# Tuning a nanobody against a bacterial seryl-tRNA synthetase domain

The target is a bacterial seryl-tRNA synthetase domain-containing protein, or possibly just one domain of it: MLDIKFLRENPDVVKQNIKNKFQDRKLPLVDEVIELDKENREIKQEVQALRADRNKLSKQIGALMGQGKKEEAEEVKNRLQHLLIVLKN

The starting binder is a 121-residue nanobody (VHH): QVQLVESGGGLVQAGGSLRLSCAASGFTVNDYRMRWYRQAPGKEREWVAAIWKGVDITYYADSVKGRFTISRDNAKNTVYLQMNSLKPEDTAVYYCNVRIRDYGGRPRRYWGQGTQVTVSA

The predicted pose of the binder on its target:
């Protein structure tokens, strides 16, 4: 029901609406949602970097195999496998 | 008790270098993914760098790639952030961070108190 983008951009409006409906005990929940949203956005910055690294490692494997550098490609493949485990967890 | 203590901040001229330390206690840094964040005045906290548990896999925000290096010293239970070619835009409080699942089963993020880095023109 509550749009997180609207809450993020207009916290005072949302809080005033809660006060106008005499639901003041819900005000701490609004602050909790705002904090959880900040934490979620901070975590997503890292996830996006991990996904970019996954794509880079995948391209490196293809390039190394095309150059006949099988041992180097296997090392990058192992790094990619570890990264995929990170992304699923 | 999990504790993180950042140090090594200070005032430095643009183009200079600085190494931050994050001394950890209550856990072993090699067992967890360790991270640096920073928060500039009037801005939201942003992710800077991370180092993977057990291996030297590192990744960085685009704004610091090629200039910053995260590393780990397991003997000292300490994580470092080597910052080279510093710019005024790097001015911020720098925090290290770890995410640990406590015995309640829920992952929790732990932060240090931060260390101030100020880069002058």
């Amino acid at each position: 029901m509550l749009d997180i983008k609207f809450l993020r951009e207009n916290p005072d409006v949302v809080k005033q609406n809660i006060k106008n409906k005499f639901q003041d005990r819900k005000l701490p929940l609004v602050d909790e949602v705002i904090e959880l949203d900040k934490e979620n956005r901070e975590i997503k910055q890292e996830v996006q970097a991990l996904r970019a690294d996954r794509n880079k490692l995948s391209k490196q494997i293809g390039a190394l195999m095309g150059q006949g550098k099988k041992e180097e490609a296997e090392e990058v493949k192992n790094r990619l496998q570890h990264l995929l485990i990170v992304l699923k967890n | 008790q999990v504790q993180l203590v950042e140090s090594g901040g200070g005032l430095v001229q643009a183009g200079g270098s600085l190494r931050l330390s994050c001394a950890a206690s209550g856990f072993t840094v090699n067992d967890y993914r360790m991270r640096w964040y920073r928060q500039a005045p009037g801005k939201e906290r942003e992710w800077v760098a991370a180092i993977w548990k057990g291996v030297d896999i590192t990744y960085y925000a685009d704004s610091v790639k090629g200039r910053f290096t995260i590393s780990r010293d397991n003997a000292k239970n300490t994580v470092y952030l080597q910052m080279n070619s510093l710019k005024p835009e790097d001015t911020a409080v720098y925090y290290c961070n770890v995410r640990i699942r406590d015995y309640g089963g829920r992952p929790r993020r732990y932060w240090g108190q931060g260390t101030q880095v100020t880069v002058s023109a």

The site is almost entirely helical. One stretch of the target, from Glu32 to Asp53, is rich in acidic residues, including Glu35, Glu39, Glu42 and Glu46, with Lys38, Arg41, Gln45, Ala49 and Leu50 among them. A second, more hydrophobic stretch contributes His82, Leu83, Ile85 and Val86, followed by Asn89 at the end of the chain.

Every structure here is modeled, and each verdict on binding is a prediction from that model, not a measurement. Residues are numbered sequentially along each chain, without an antibody numbering scheme. Each round modifies the best design so far and is compared with it, beginning with the starting nanobody, which the model cannot place reliably on the target.

## Round 1: I57K and Y59R

With I57K and Y59R together in CDR2, predicted binding is weaker. The nanobody has no dependable placement before or after, so contacts cannot explain the result. The pair replaces an aliphatic and an aromatic side chain with flexible cations, which may cost useful nonpolar surface, but their effects cannot be separated. Neither is kept.

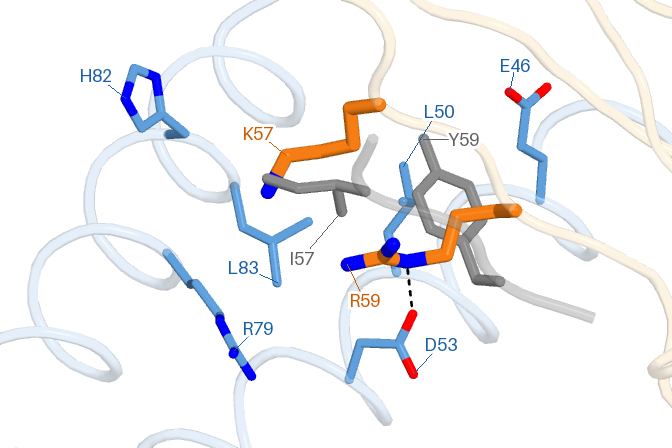
I57K and Y59R with target Glu46, Leu50, Asp53, Arg79, His82 and Leu83, showing old side chains in gray, new ones in orange and target residues in blue. In every panel, a dashed line is a polar contact in that particular model; only those that persist from model to model count as bonds in the text.

## Round 2: R35D

R35D, in CDR1, underperforms in silico. Again, neither version settles into a trustworthy position. Turning the binder's Arg35 from positive to negative plausibly suits a glutamate-rich site poorly, though that is an inference from charge alone. The starting sequence remains the best design so far.

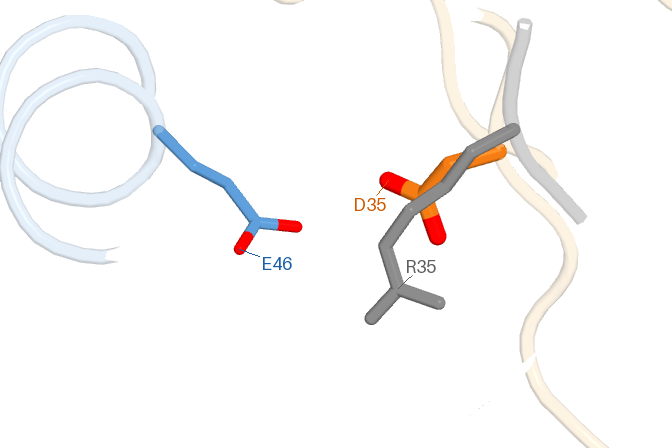
R35D shown with target Glu46.

## Round 3: I57V

The CDR2 substitution I57V is predicted to improve binding. The model now finds a credible complex, in which the binder's Val57 rests against the target's His82. Valine keeps isoleucine's branched, nonpolar character with one carbon fewer, so it may fit this surface more comfortably. Val57 is carried forward.

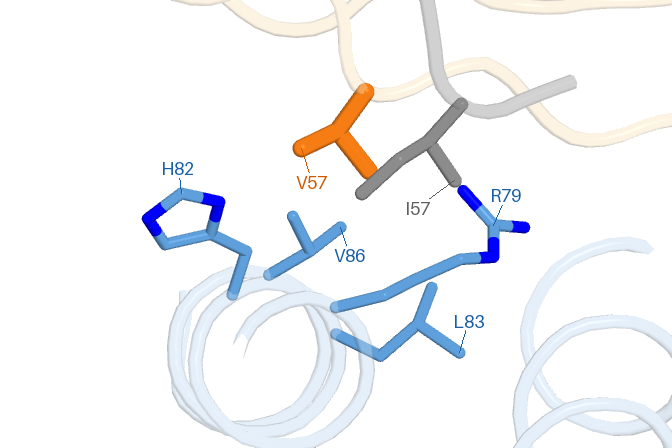
I57V shown with target Arg79, His82, Leu83 and Val86.

## Round 4: R33T

Predicted binding is much weaker with R33T in CDR1. The binder's Arg33 forms a salt bridge with the target's Glu46, and with threonine there the model loses confidence in the whole arrangement. A short, neutral side chain has neither the reach nor the charge for that pairing, which probably explains the drop. Arg33 stays.

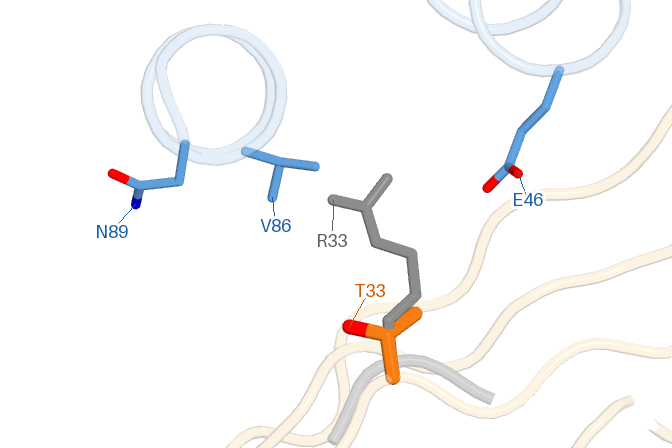
R33T shown with target Glu46, Val86 and Asn89.

## Round 5: R99Q

R99Q, in CDR3, leaves predicted binding about the same. The binder's Arg99 pairs with the target's Glu39, whereas glutamine makes no lasting contact. Meanwhile, framework Arg45 gains a salt bridge to the target's Glu35. That may offset the loss, or Arg99 may simply contribute little. The substitution is not adopted.

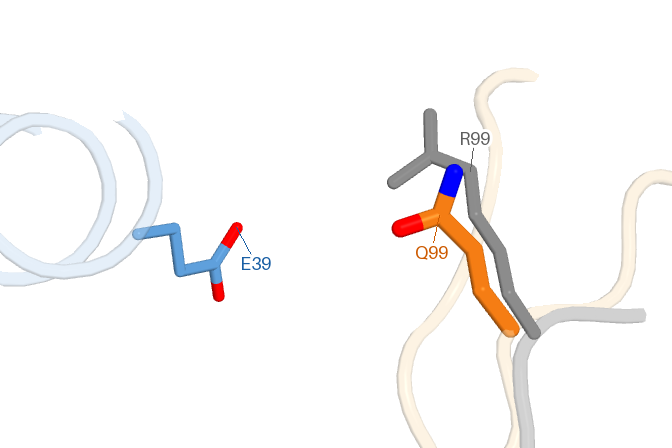
R99Q shown with target Glu39.

## Round 6: R109Q

With R109Q, also in CDR3, the nanobody is far less likely to bind, by the model. The binder's Arg109 lies against the target's Glu39 and forms salt bridges with both Glu39 and Glu42. The glutamine variant cannot be positioned reliably.

Glutamine can still donate hydrogen bonds, but it lacks the charge that lets arginine hold neighboring carboxylates together. The same exchange is tolerated at position 99, which suggests that a charge's location matters a great deal. Arg109 is retained.

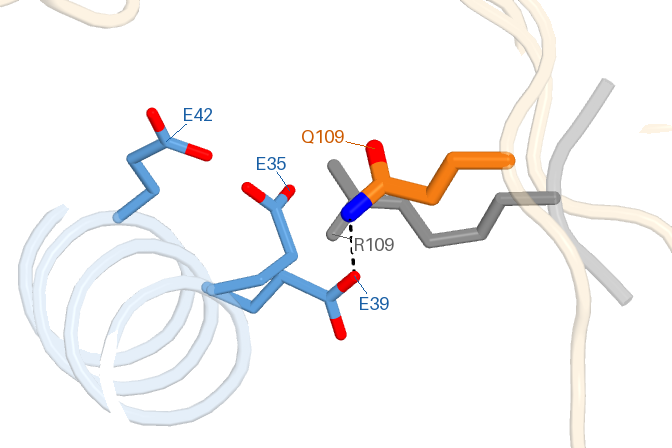
R109Q shown with target Glu35, Glu39 and Glu42.

## Round 7: T58V

T58V, in CDR2, is expected to hurt binding. The binder's Thr58 has a backbone hydrogen bond to the target's Arg79, and the valine version has no well-defined docking position. Valine has the same backbone groups and nearly the same shape, so this contact does not explain the result. The threonine hydroxyl might help support the loop. Thr58 stays.

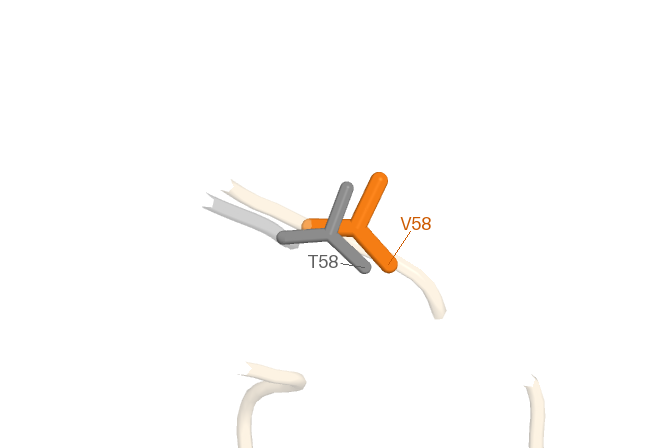
T58V, with no target residue near enough to be drawn.

## Round 8: R33G

R33G underperforms the best design so far in silico. It removes the CDR1 side chain that pairs with the target's Glu46, and the placement of the nanobody becomes uncertain. The penalty is smaller than with threonine, but both results suggest that position 33 benefits from length and positive charge. Glycine is discarded.

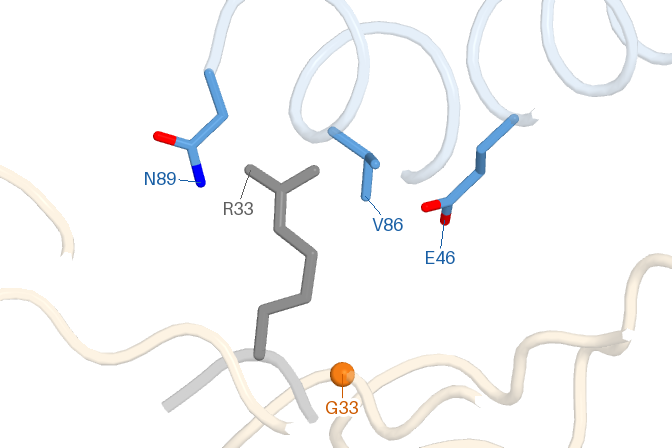
R33G shown with target Glu46, Val86 and Asn89.

## Round 9: V55Y

Predicted binding is stronger with V55Y in CDR2. The binder's Val55 only grazes the target's His82, while tyrosine lies against both His82 and Ile85. The larger ring probably covers surface that valine cannot reach, and a flat aromatic face suits both histidine and aliphatic neighbors.

Elsewhere, the binder's Arg45 gains a salt bridge with the target's Glu35. The backbone bond from binder Thr58 to target Arg79 disappears, so it is apparently dispensable. Tyr55 joins Val57 in the best design so far.

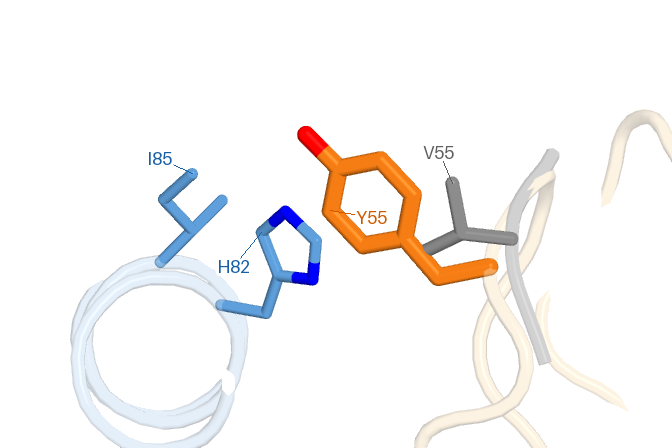
V55Y shown with target His82 and Ile85.

## Round 10: W52D

W52D, another CDR2 substitution, outperforms the best design so far in silico. The binder's Trp52 contacts the target's Val86 and Asn89, while aspartate keeps only the Val86 contact. With less contact and no new salt bridge, the interface offers no clear explanation. Removing a bulky ring may let the loop seat better, but that is conjecture. Asp52 is carried forward.

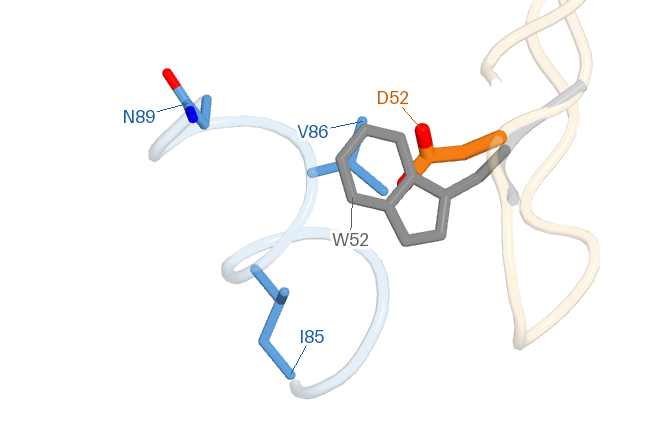
W52D shown with target Ile85, Val86 and Asn89.

## Round 11: Y55S and R109L

Combining Y55S in CDR2 with R109L in CDR3 is predicted to impair binding severely. Serine loses the tyrosine's contact with the target's His82. Leucine sits against the target's Glu39 and Ile43 but cannot replace arginine's salt bridges to Glu39 and Glu42.

The nanobody also moves. Its Tyr37, Arg45 and Trp47 make new hydrogen bonds around target Glu42 and Gln45, while Arg45 leaves Glu35, Asp52 leaves Val86, and Trp47 no longer rests on Gln45. Round 6 makes the lost charge a likely contributor, but the blame cannot be apportioned. Both substitutions are dropped.

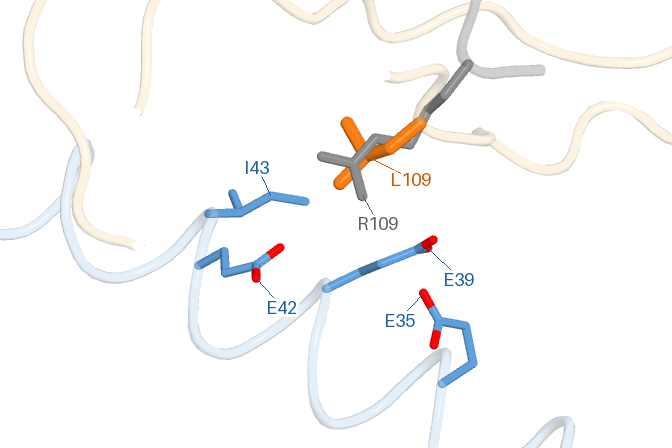
R109L shown with target Glu35, Glu39, Glu42 and Ile43.

## Round 12: R33P

R33P makes the nanobody much less likely to bind, by the model. In the best design so far, the binder's Arg33 now donates a hydrogen bond to the backbone of the target's Val86. With proline, no convincing complex emerges. Proline cannot donate that bond, carries no charge and may also distort CDR1. Arg33 stays.

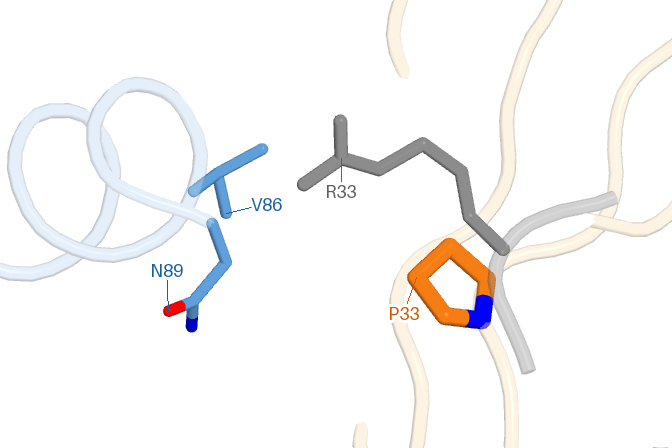
R33P shown with target Val86 and Asn89.

## Round 13: Y55T

Y55T is expected to hurt binding. Where the binder's tyrosine leans firmly on the target's His82, threonine only brushes it, much as valine did. This supports the idea that position 55 needs a large side chain.

The nanobody repositions as well. Its Arg45 leaves target Glu35 and Lys38 for Glu42, Trp47 forms a backbone hydrogen bond with Gln45, and Asp52 trades its Val86 contact for a hydrogen bond to His82. Although this separates the like charges of binder Arg45 and target Lys38, it evidently does not compensate. Tyr55 is retained.

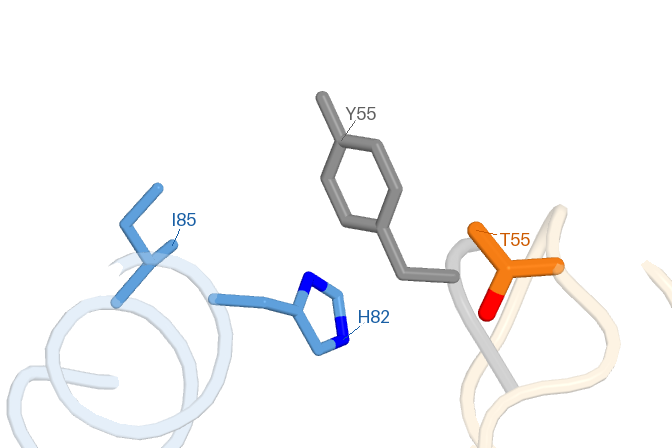
Y55T shown with target His82 and Ile85.

## Round 14: V57T

Predicted binding is far weaker with V57T. The binder's Val57 at this stage nestles among the target's His82, Leu83 and Val86. Threonine still touches His82 and even hydrogen-bonds to it, but loses Leu83 and Val86, and the nanobody slips as in round 13.

Because the two side chains are almost the same size, polarity is the likely problem: a hydroxyl is a poor substitute for a methyl group in this hydrophobic patch. Val57 stays.

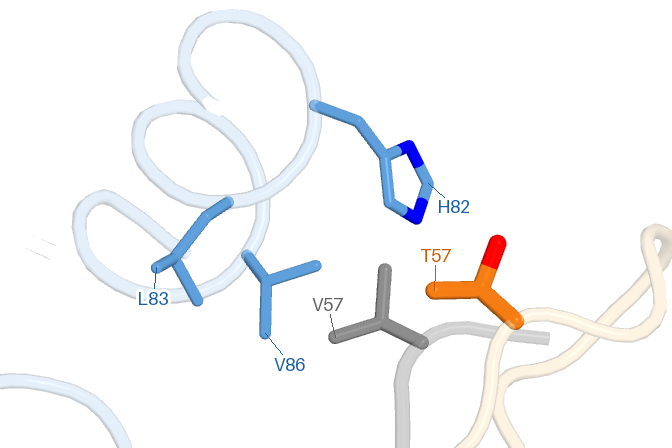
V57T shown with target His82, Leu83 and Val86.

## Round 15: R33A

R33A underperforms by a wide margin in silico. Alanine loses arginine's hydrogen bond to the target's Val86 backbone and makes no persistent contact of its own. The nanobody adopts the displaced arrangement of rounds 13 and 14, with its Arg45 off target Glu35 and its Asp52 off Val86. A long, positive side chain at position 33 may therefore help hold the whole binder in register. Alanine is not kept.

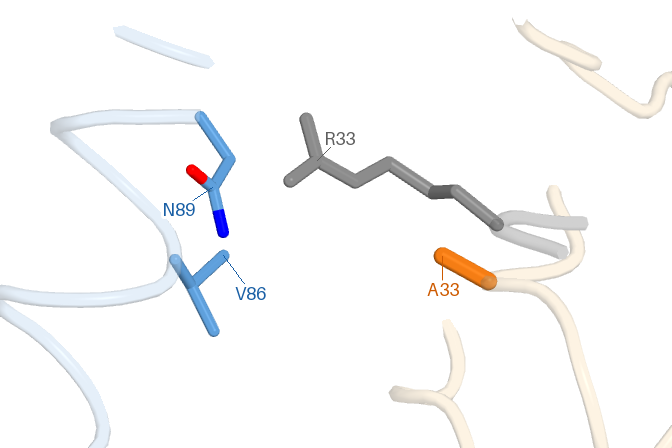
R33A shown with target Val86 and Asn89.

## Round 16: R33K and G54N

Together, R33K in CDR1 and G54N in CDR2 are predicted to improve binding. Lysine gives up the hydrogen bond to the target's Val86 backbone and only skims Glu46 and Val86. Asparagine lies against the target's Ile85, where glycine had no stable contact. The binder's Tyr55 also regains Ile85, and its Arg109 adds a salt bridge to Glu35.

Unlike the other replacements at position 33, lysine preserves charge and most of the length, which may be why it is accommodated. Better coverage of Ile85 could help too, but neither substitution is tested alone, so neither can take the credit. Both are carried forward.

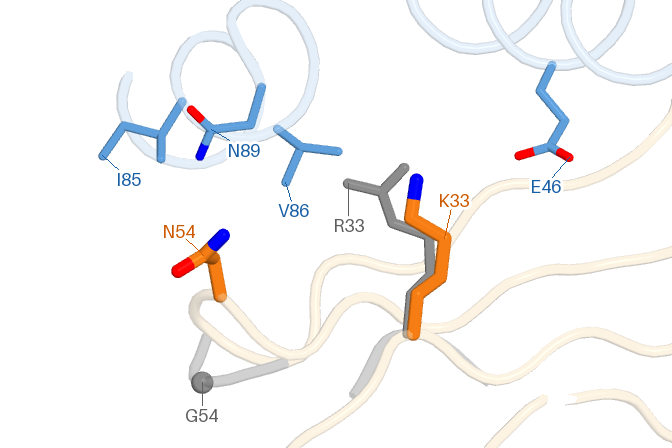
R33K and G54N shown with target Glu46, Ile85, Val86 and Asn89.

## Round 17: Y59L

With Y59L in CDR2, the nanobody is less likely to bind, by the model. The binder's Tyr59 hydrogen-bonds to the target's Glu46 and rests against both Glu46 and Leu50. Leucine keeps only Leu50, and although the binder's Lys33 now forms a salt bridge with Glu46, that does not make up the difference. Tyrosine seems suited to this mixed surface, offering a ring to the leucine and a hydroxyl to the glutamate. Tyr59 stays.

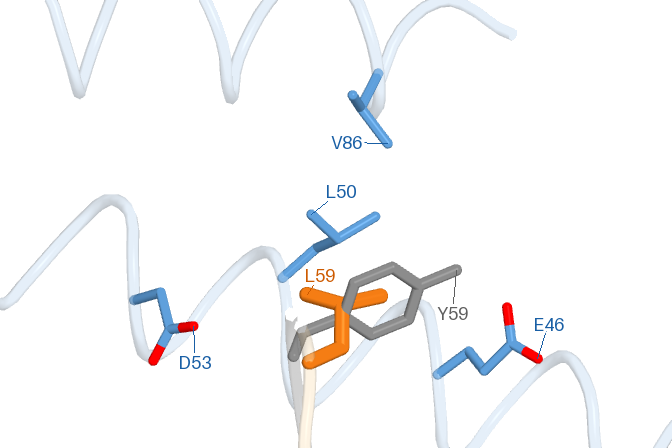
Y59L shown with target Glu46, Leu50, Asp53 and Val86.

## The final design

The best design overall comes from round 16: QVQLVESGGGLVQAGGSLRLSCAASGFTVNDYKMRWYRQAPGKEREWVAAIDKNYDVTYYADSVKGRFTISRDNAKNTVYLQMNSLKPEDTAVYYCNVRIRDYGGRPRRYWGQGTQVTVSA

It carries R33K, W52D, G54N, V55Y and I57V. Its predicted binding is far stronger than that of the starting nanobody, though confidence in the modeled interface is only moderate.

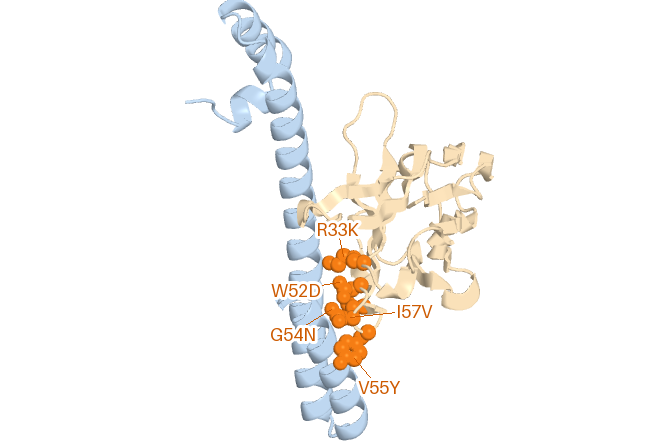
The whole final complex, with the target in pale blue, the binder in pale orange and the side chains that differ from the start as orange spheres.

## What this target wants from a binder

Along the acidic helix, the predictions favor well-placed positive charges. The clearest case is the binder's Arg109, which engages target Glu35, Glu39 and Glu42. Binder Arg35 pairs with Glu46, and position 33 does best with arginine or lysine. Arg99, opposite Glu39, appears less important.

Other modeled contacts are not tested by substitution. Binder Arg45 pairs with target Glu35 and Glu42, Arg106 with Glu32, Lys65 with Asp53, and Glu44 with Arg41. Binder Tyr37 rests on Glu42, and Trp47 covers Gln45, Glu46 and Ala49.

Around the target's His82, Ile85 and Val86, the predictions favor a close fit from CDR2: a compact nonpolar valine at 57 and a large aromatic at 55, with Asp52 and Asn54 alongside. Tyr59 spans target Glu46 and Leu50, and threonine is preferred to valine at 58 for unclear reasons.

The model disfavors neutralizing position 109, reversing the charge at 35, and placing short, uncharged residues at 33. It also argues against shrinking Tyr55, making Val57 polar, or trading Tyr59 for leucine. New hydrogen bonds or salt bridges do not rescue predicted binding in the variants that give up these features.